# Editing a minibinder against FlgA

The target was the flagella basal body P-ring formation protein FlgA from Gammaproteobacteria.

Target sequence: MRWPALLLLTLPIAAHAAPAQLVVSVASGAHETVTYRYPLEAVKQELDLRESARYDVALKDKATGRDVCREAQYKTGLLLTLRPLAANGSGSQSVEVVGQVSELASLTDGAKLSCGTNQEISLAHRAFSDTVVVEQNRSRAIVIDGQHTVILKMQ

Starting binder sequence: MSKSEQIRLIVKAHFGVNNDGEIDPKKLDEIVEAFLEALKYDDLDEFKDYMKSELPDEYEEIKDLVEIVYEYFKKSNQ

Structure prediction before any mutation:
Amino acid sequence: MRWPALLLLTLPIAAHAAPAQLVVSVASGAHETVTYRYPLEAVKQELDLRESARYDVALKDKATGRDVCREAQYKTGLLLTLRPLAANGSGSQSVEVVGQVSELASLTDGAKLSCGTNQEISLAHRAFSDTVVVEQNRSRAIVIDGQHTVILKMQ
Amino acid sequence: MSKSEQIRLIVKAHFGVNNDGEIDPKKLDEIVEAFLEALKYDDLDEFKDYMKSELPDEYEEIKDLVEIVYEYFKKSNQ
């Protein structure tokens, strides 16, 4: 006589909900929309969507009297800092958003030296700051000059 | 940028946080065109009613987006 084996499949307790995340989406011109996910923390996050480009610097070194030519870089586009603030109670989160849009205003040839031509660069910067309150599964938007859209959501 | 292009960016960013950026291009165009027509209404309730009537199957998915577009074009201009 064999005893029946009792197979008890114990279901594991379902994992509790994952910690809330700040989801950030950025759409800019012809670029693909990019999405970032951050755990909610009191630590600020920097989001640098700028692109680097190069220009020429040519100058005479005062100490040696010699011509020096080199490449320099500049950045254009969107730079954001996101800082979650203290929670405003269950279901909402204040986020400080500080940003800058940088654009090339002019890039023109200047002095010509033996090793190369100096280029004179001018950038235009526009700063913005906002504090947005994001709620569970509800989006908030920051639209910058119609050129960049930032949407934030807590999940 | 044109209003159409601005709306398109806002819609794309919305789906970036809600659907991992996935949206059928034809549906994207339909949503943008509906918003362009809806902007003829100054009252928020009329704006919402138009969007609900034009895109009834999408409206619950885009409810937050409707308020975002209205706020940007009607409140930020003033």

All structures and binding effects described here were predicted by computation, and none was measured at the bench.

## 1. G16->T

G16->T, in the binder's first helix, was predicted to be very harmful. The glycine's backbone had hydrogen-bonded to target T35, and with threonine the binder could no longer be placed reliably. A branched side chain probably either crowded the target strand or resisted a backbone shape that glycine adopts easily.

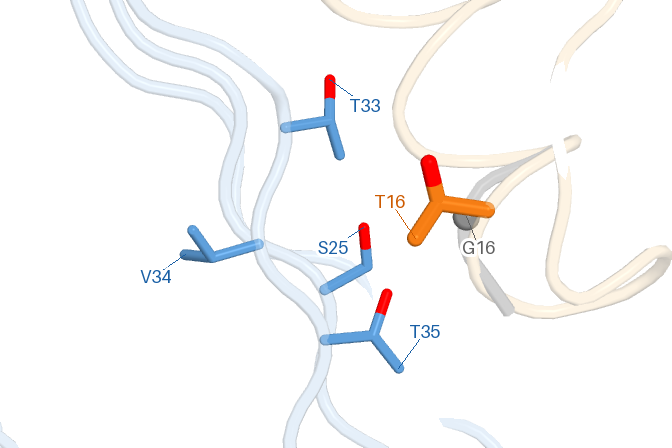
G16->T laid onto the earlier pose near target S25, T33 and T35, with the old side chain gray, the new one orange and target residues blue. Only one of the repeated predictions is pictured each time, with dashes for its possible hydrogen bonds; the text counts only contacts that most of the models share.

## 2. A13->L

A13->L, a turn earlier in that helix, gave a large predicted loss. Alanine had nestled against target T149 and I151 while its backbone bonded to S25, whereas the mutant found no convincing binding mode. The helix seemed to lie too close to the target strands here to admit leucine.

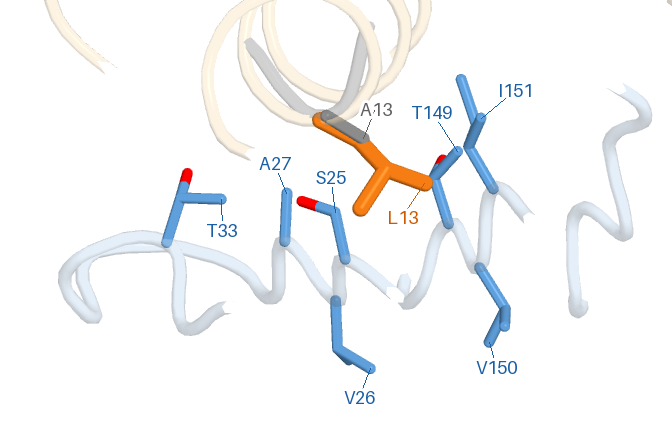
A13->L laid onto the earlier pose, with target S25, T149 and I151.

## 3. L9->K

The predicted effect of L9->K, also in helix 1, was strongly negative. Leucine had covered target A27, S28, G29 and Q147, and with lysine the binder's placement became uncertain. That uncharged patch presumably offered little to repay the cost of stripping water from a charged group.

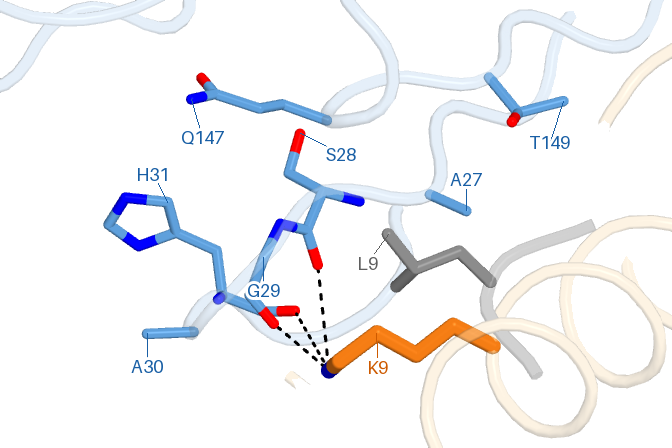
L9->K beside target A27, S28, G29 and Q147.

## 4. A13->L and N18->A

Combining A13->L with N18->A was expected to reduce affinity sharply. The edits replaced the alanine lying against target T149 and I151 and the amide bonded to target K153, and no trustworthy complex emerged. Since A13->L alone had done much the same, this mutant said little about N18.

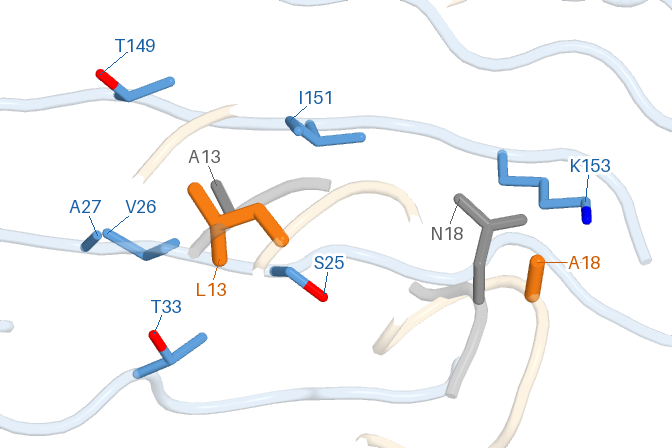
A13->L and N18->A with target S25, T149, I151 and K153.

## 5. K52->S and D64->E

With K52->S in helix 3 and D64->E in helix 4, predicted binding was improved, and this mutant replaced the starting design as the running best.

Position 52 had no lasting contact with the target before or after. D64 had rested against target R138 and hydrogen-bonded to the backbone of S139. Glutamate kept these interactions and added a salt bridge to R138, along with packing and a side-chain hydrogen bond to S139, although binder I68 drew away from target A141. Glutamate's longer reach was the plausible explanation, but neither edit was tested alone.

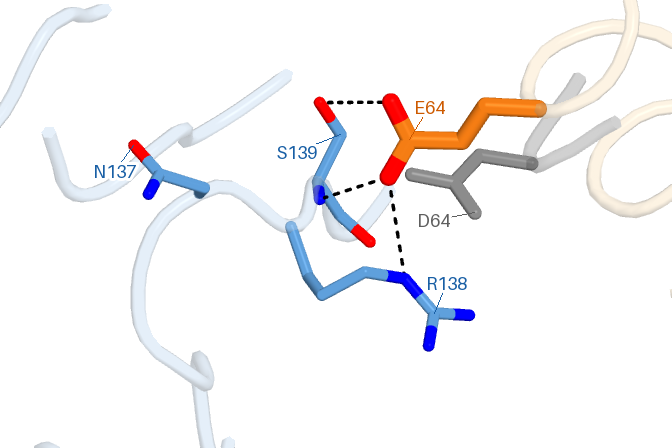
D64->E with target N137, R138 and S139.

## 6. Q6->K

Q6->K, near the start of helix 1, was predicted to be harmful. Glutamine and lysine both lay against G146 in a target loop, so the contacts did not explain the difference.

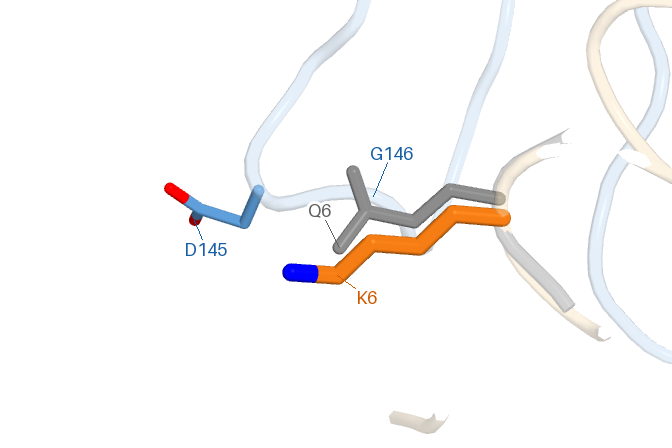
Q6->K next to target D145 and G146.

## 7. E64->Y

Predicted binding was greatly reduced by E64->Y. Glutamate had paired with target R138 and hydrogen-bonded to S139, while the tyrosine mutant had no dependable position on the target. A bulky neutral ring was probably a poor substitute for a carboxylate beside that arginine.

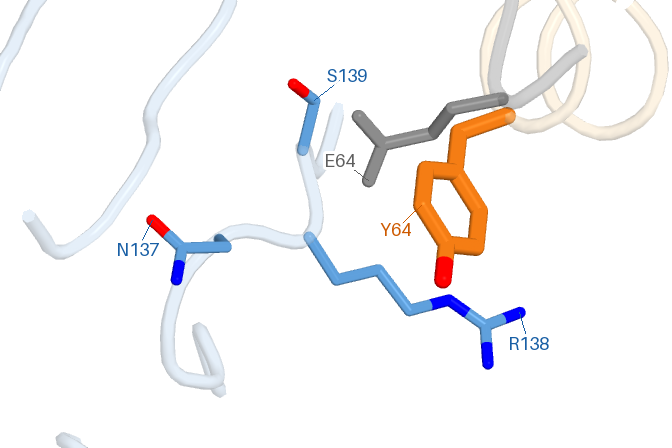
E64->Y alongside target R138 and S139.

## 8. N18->D and E64->D

N18->D together with the reversion E64->D brought a predicted loss. At binder position 18, the hydrogen bond to target K153 became a salt bridge. At 64, the shorter acid gave up the salt bridge to target R138 and the bond to the S139 side chain.

Binder V17 also gained a backbone hydrogen bond to target Q155, and binder I68 settled against target S139 and A141. The losses at 64 may have outweighed these additions, though N18->D could have carried its own cost.

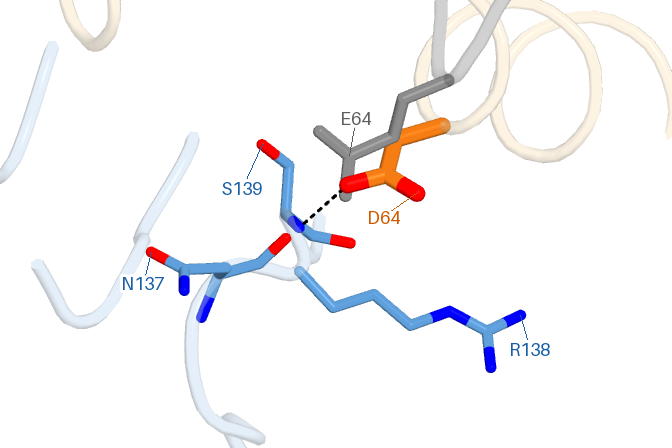
E64->D with target N137, R138 and S139.

## 9. L9->E

L9->E was expected to reduce affinity. Glutamate left the leucine's patch of target A27, S28, G29 and Q147 and hydrogen-bonded to target T33 instead.

The surrounding contacts shifted too. Binder M1 moved from target Q147 to G29, binder K12 and I68 met target T33 and A141, and binder Q6 and I10 let go of target G146 and V143, respectively. Taken with the lysine mutant, this suggested that leucine helped seat the helix in a way neither charge could.

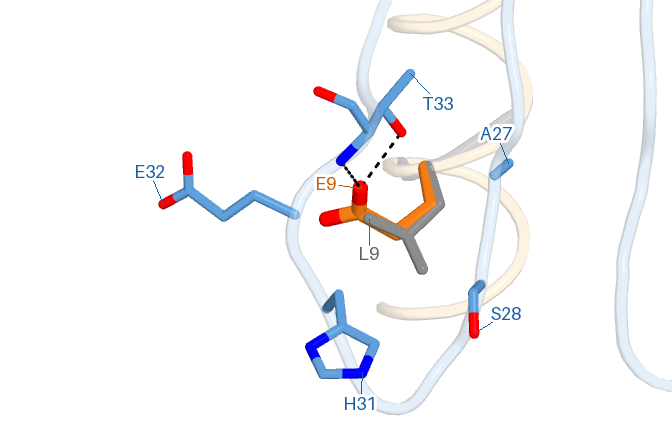
L9->E with the old binder laid onto the new pose, near target A27, S28 and T33.

## 10. V17->A and E64->D

For V17->A paired with E64->D, the predicted effect was negative. Valine, late in helix 1, had touched target V23, S25, I151 and K153, of which alanine reached only I151. Aspartate again lacked the salt bridge to target R138 and the bond to the S139 side chain, while binder I68 gained contact with target S139 and A141. Both edits removed interactions, so this mutant could not apportion the loss.

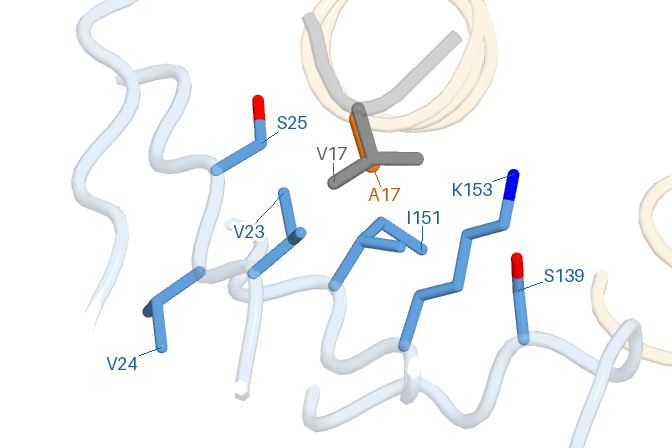
V17->A among target V23, S25, I151 and K153.

## 11. I68->Y

I68->Y, in helix 4, was predicted to be severely harmful. Isoleucine had only grazed target S139 and A141, and with tyrosine the complex was no longer well defined. Light contact need not mean spare room, and the ring may simply have been too large.

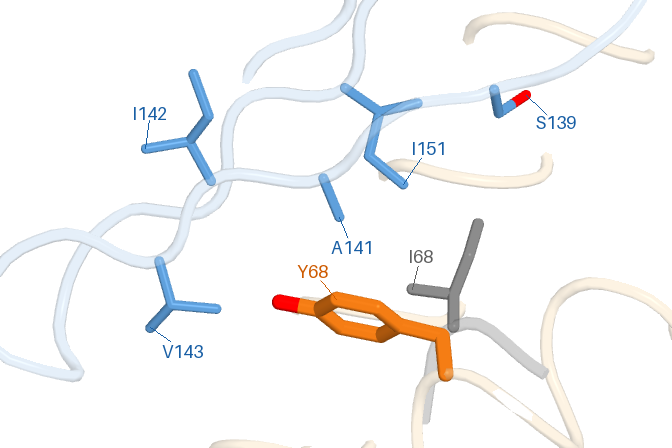
I68->Y near target S139, A141, V143 and I151.

## 12. H14->F

H14->F, in helix 1, produced a predicted gain and was carried into the running best. Histidine had scarcely reached target I151, whereas phenylalanine rested against it. A nonpolar ring of roughly similar size likely suited that aliphatic side chain better, with no polar nitrogens to bury.

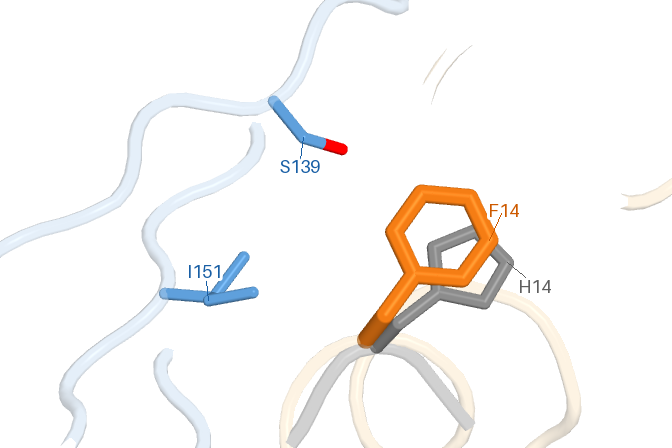
H14->F with target S139 and I151.

## 13. V17->F

A large predicted loss followed V17->F. Valine had fitted among target V23, V24, S25, I151 and K153, but the phenylalanine mutant could not be positioned with any certainty. The site appeared too tight for an aromatic ring, however suitable its hydrophobicity.

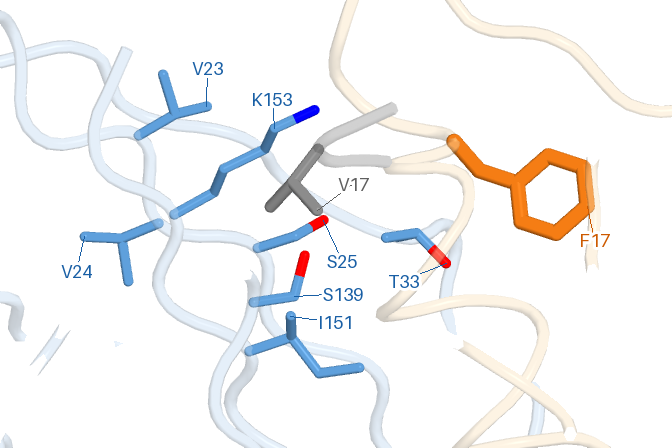
V17->F laid onto the earlier pose, among target V23, S25, I151 and K153.

## 14. V17->A

V17->A, this time alone, was predicted to be helpful, and the mutant became the running best. Alanine kept target I151 but gave up V23, V24, S25 and K153, and binder F14 lost its contact with I151, so the contacts offered no obvious reason for the gain. Relief of crowding would fit both this result and the phenylalanine one.

The outcome also cast suspicion on E64->D in mutant 10, although that binder still had histidine at 14.

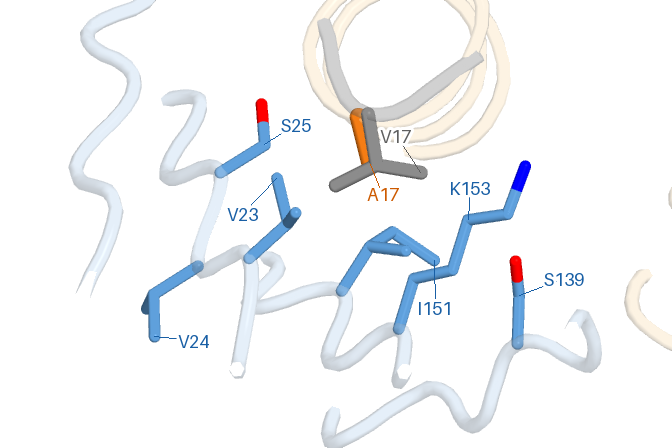
V17->A with target V23, V24, S25, I151 and K153.

## 15. Q6->K and E33->K

Q6->K with E33->K, the latter in helix 2, was expected to reduce affinity substantially. Binder residue 6 still touched target G146, and binder residue 33 made no consistent target contact in either form, leaving the loss unexplained by the interface. Q6->K had cost less on its own, so the charge reversal may have added harm, but the running best had also changed since then.

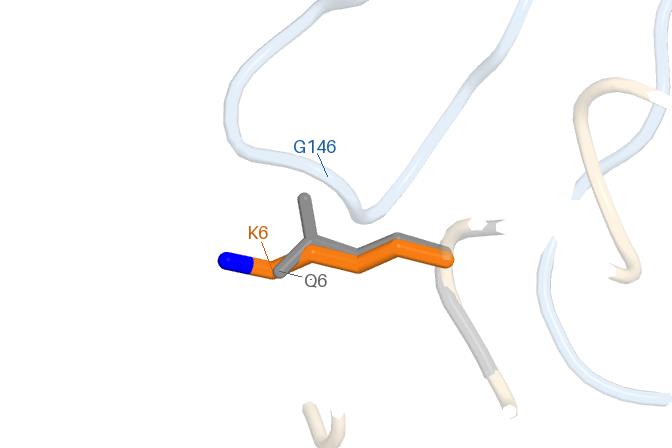
Q6->K beside target G146.

## 16. I10->Y and E64->D

With I10->Y and E64->D, predicted binding was reduced. Isoleucine, in helix 1, had spanned target V143 and T149, and tyrosine retained only T149. Aspartate this time preserved the glutamate's contacts, including the salt bridge to target R138, but binder E67 lost its own bridge to that arginine. Binder I68 gained contact with target R140, A141 and I151. Poorer nonpolar fit at 10, weaker charge pairing around R138, or both could have been responsible.

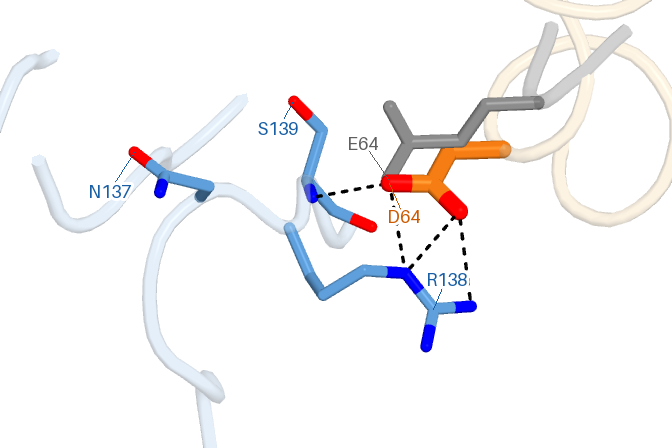
E64->D near target N137, R138 and S139.

## 17. K3->R

K3->R left predicted binding essentially unchanged and was not kept. Neither side chain engaged the target steadily from the start of helix 1, and the charge stayed the same.

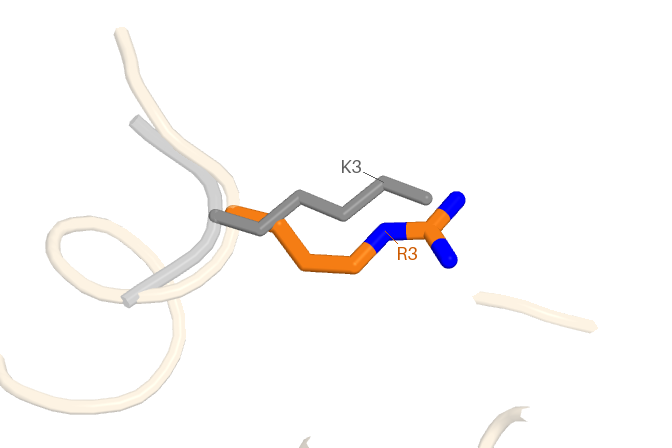
K3->R, with no target residue close enough to be drawn.

## 18. E71->K

E71->K, in helix 4, was predicted to be harmless but brought no clear gain, so it was not carried forward. Glutamate had made no persistent target contact, while lysine put a positive charge near target R140. These flexible side chains may have been exposed enough for water to soften the repulsion.

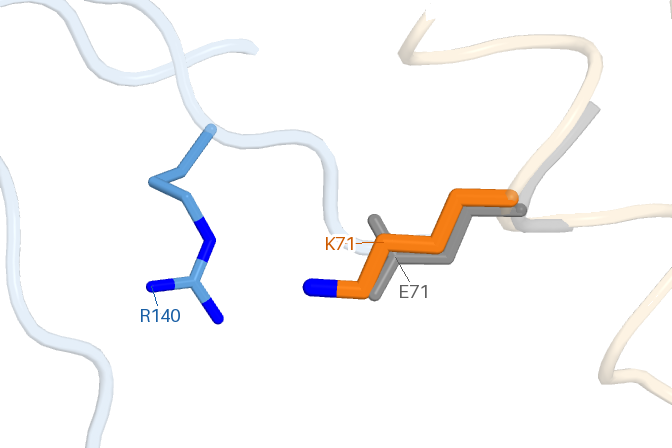
E71->K near target R140.

## The final design and what FlgA wants from a binder

The best design overall was mutant 14, which carried H14->F, V17->A, K52->S and D64->E. Its predicted binding was greatly improved over the start, and its interface was modelled with confidence.

Final binder sequence: MSKSEQIRLIVKAFFGANNDGEIDPKKLDEIVEAFLEALKYDDLDEFKDYMSSELPDEYEEIKELVEIVYEYFKKSNQ

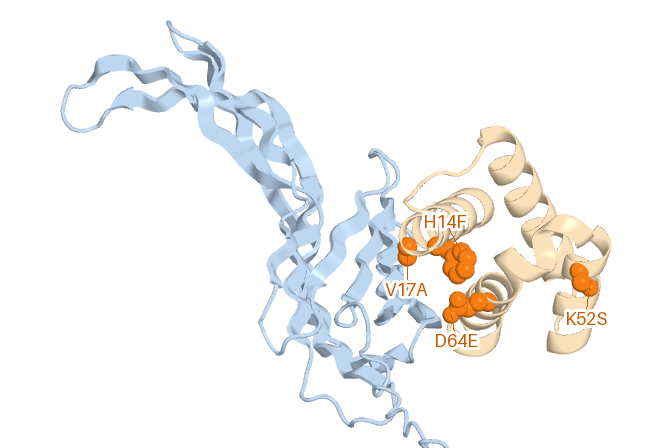
The final complex, with the target pale blue, the binder pale orange and the side chains that differ from the start as orange spheres.

The predictions favored a first helix lying close against the target strands, with small residues at binder positions 13, 16 and 17. A13 and G16 made backbone hydrogen bonds to target S25 and T35, and A17 touched target I151. Larger nonpolar side chains belonged nearby: binder L9 on target A27 to G29 and Q147, I10 on target V143 and T149, and F14, which ended up against target S139. From helix 4, Y72 also lay on target V143.

Around this core, the favored design met the target's basic residues with polar and acidic partners. Binder N18 bonded to target K153 and S139, D20 paired with target R37, and E64 and E67 paired with target R138. Glutamate looked preferable to aspartate at 64, though that comparison always involved another edit.

The predictions argued against added bulk at binder positions 13, 16, 17 and 68, either charge at 9, lysine at 6, and tyrosine in place of the acid at 64. They favored a side chain suited to its space, even when it touched less of the target.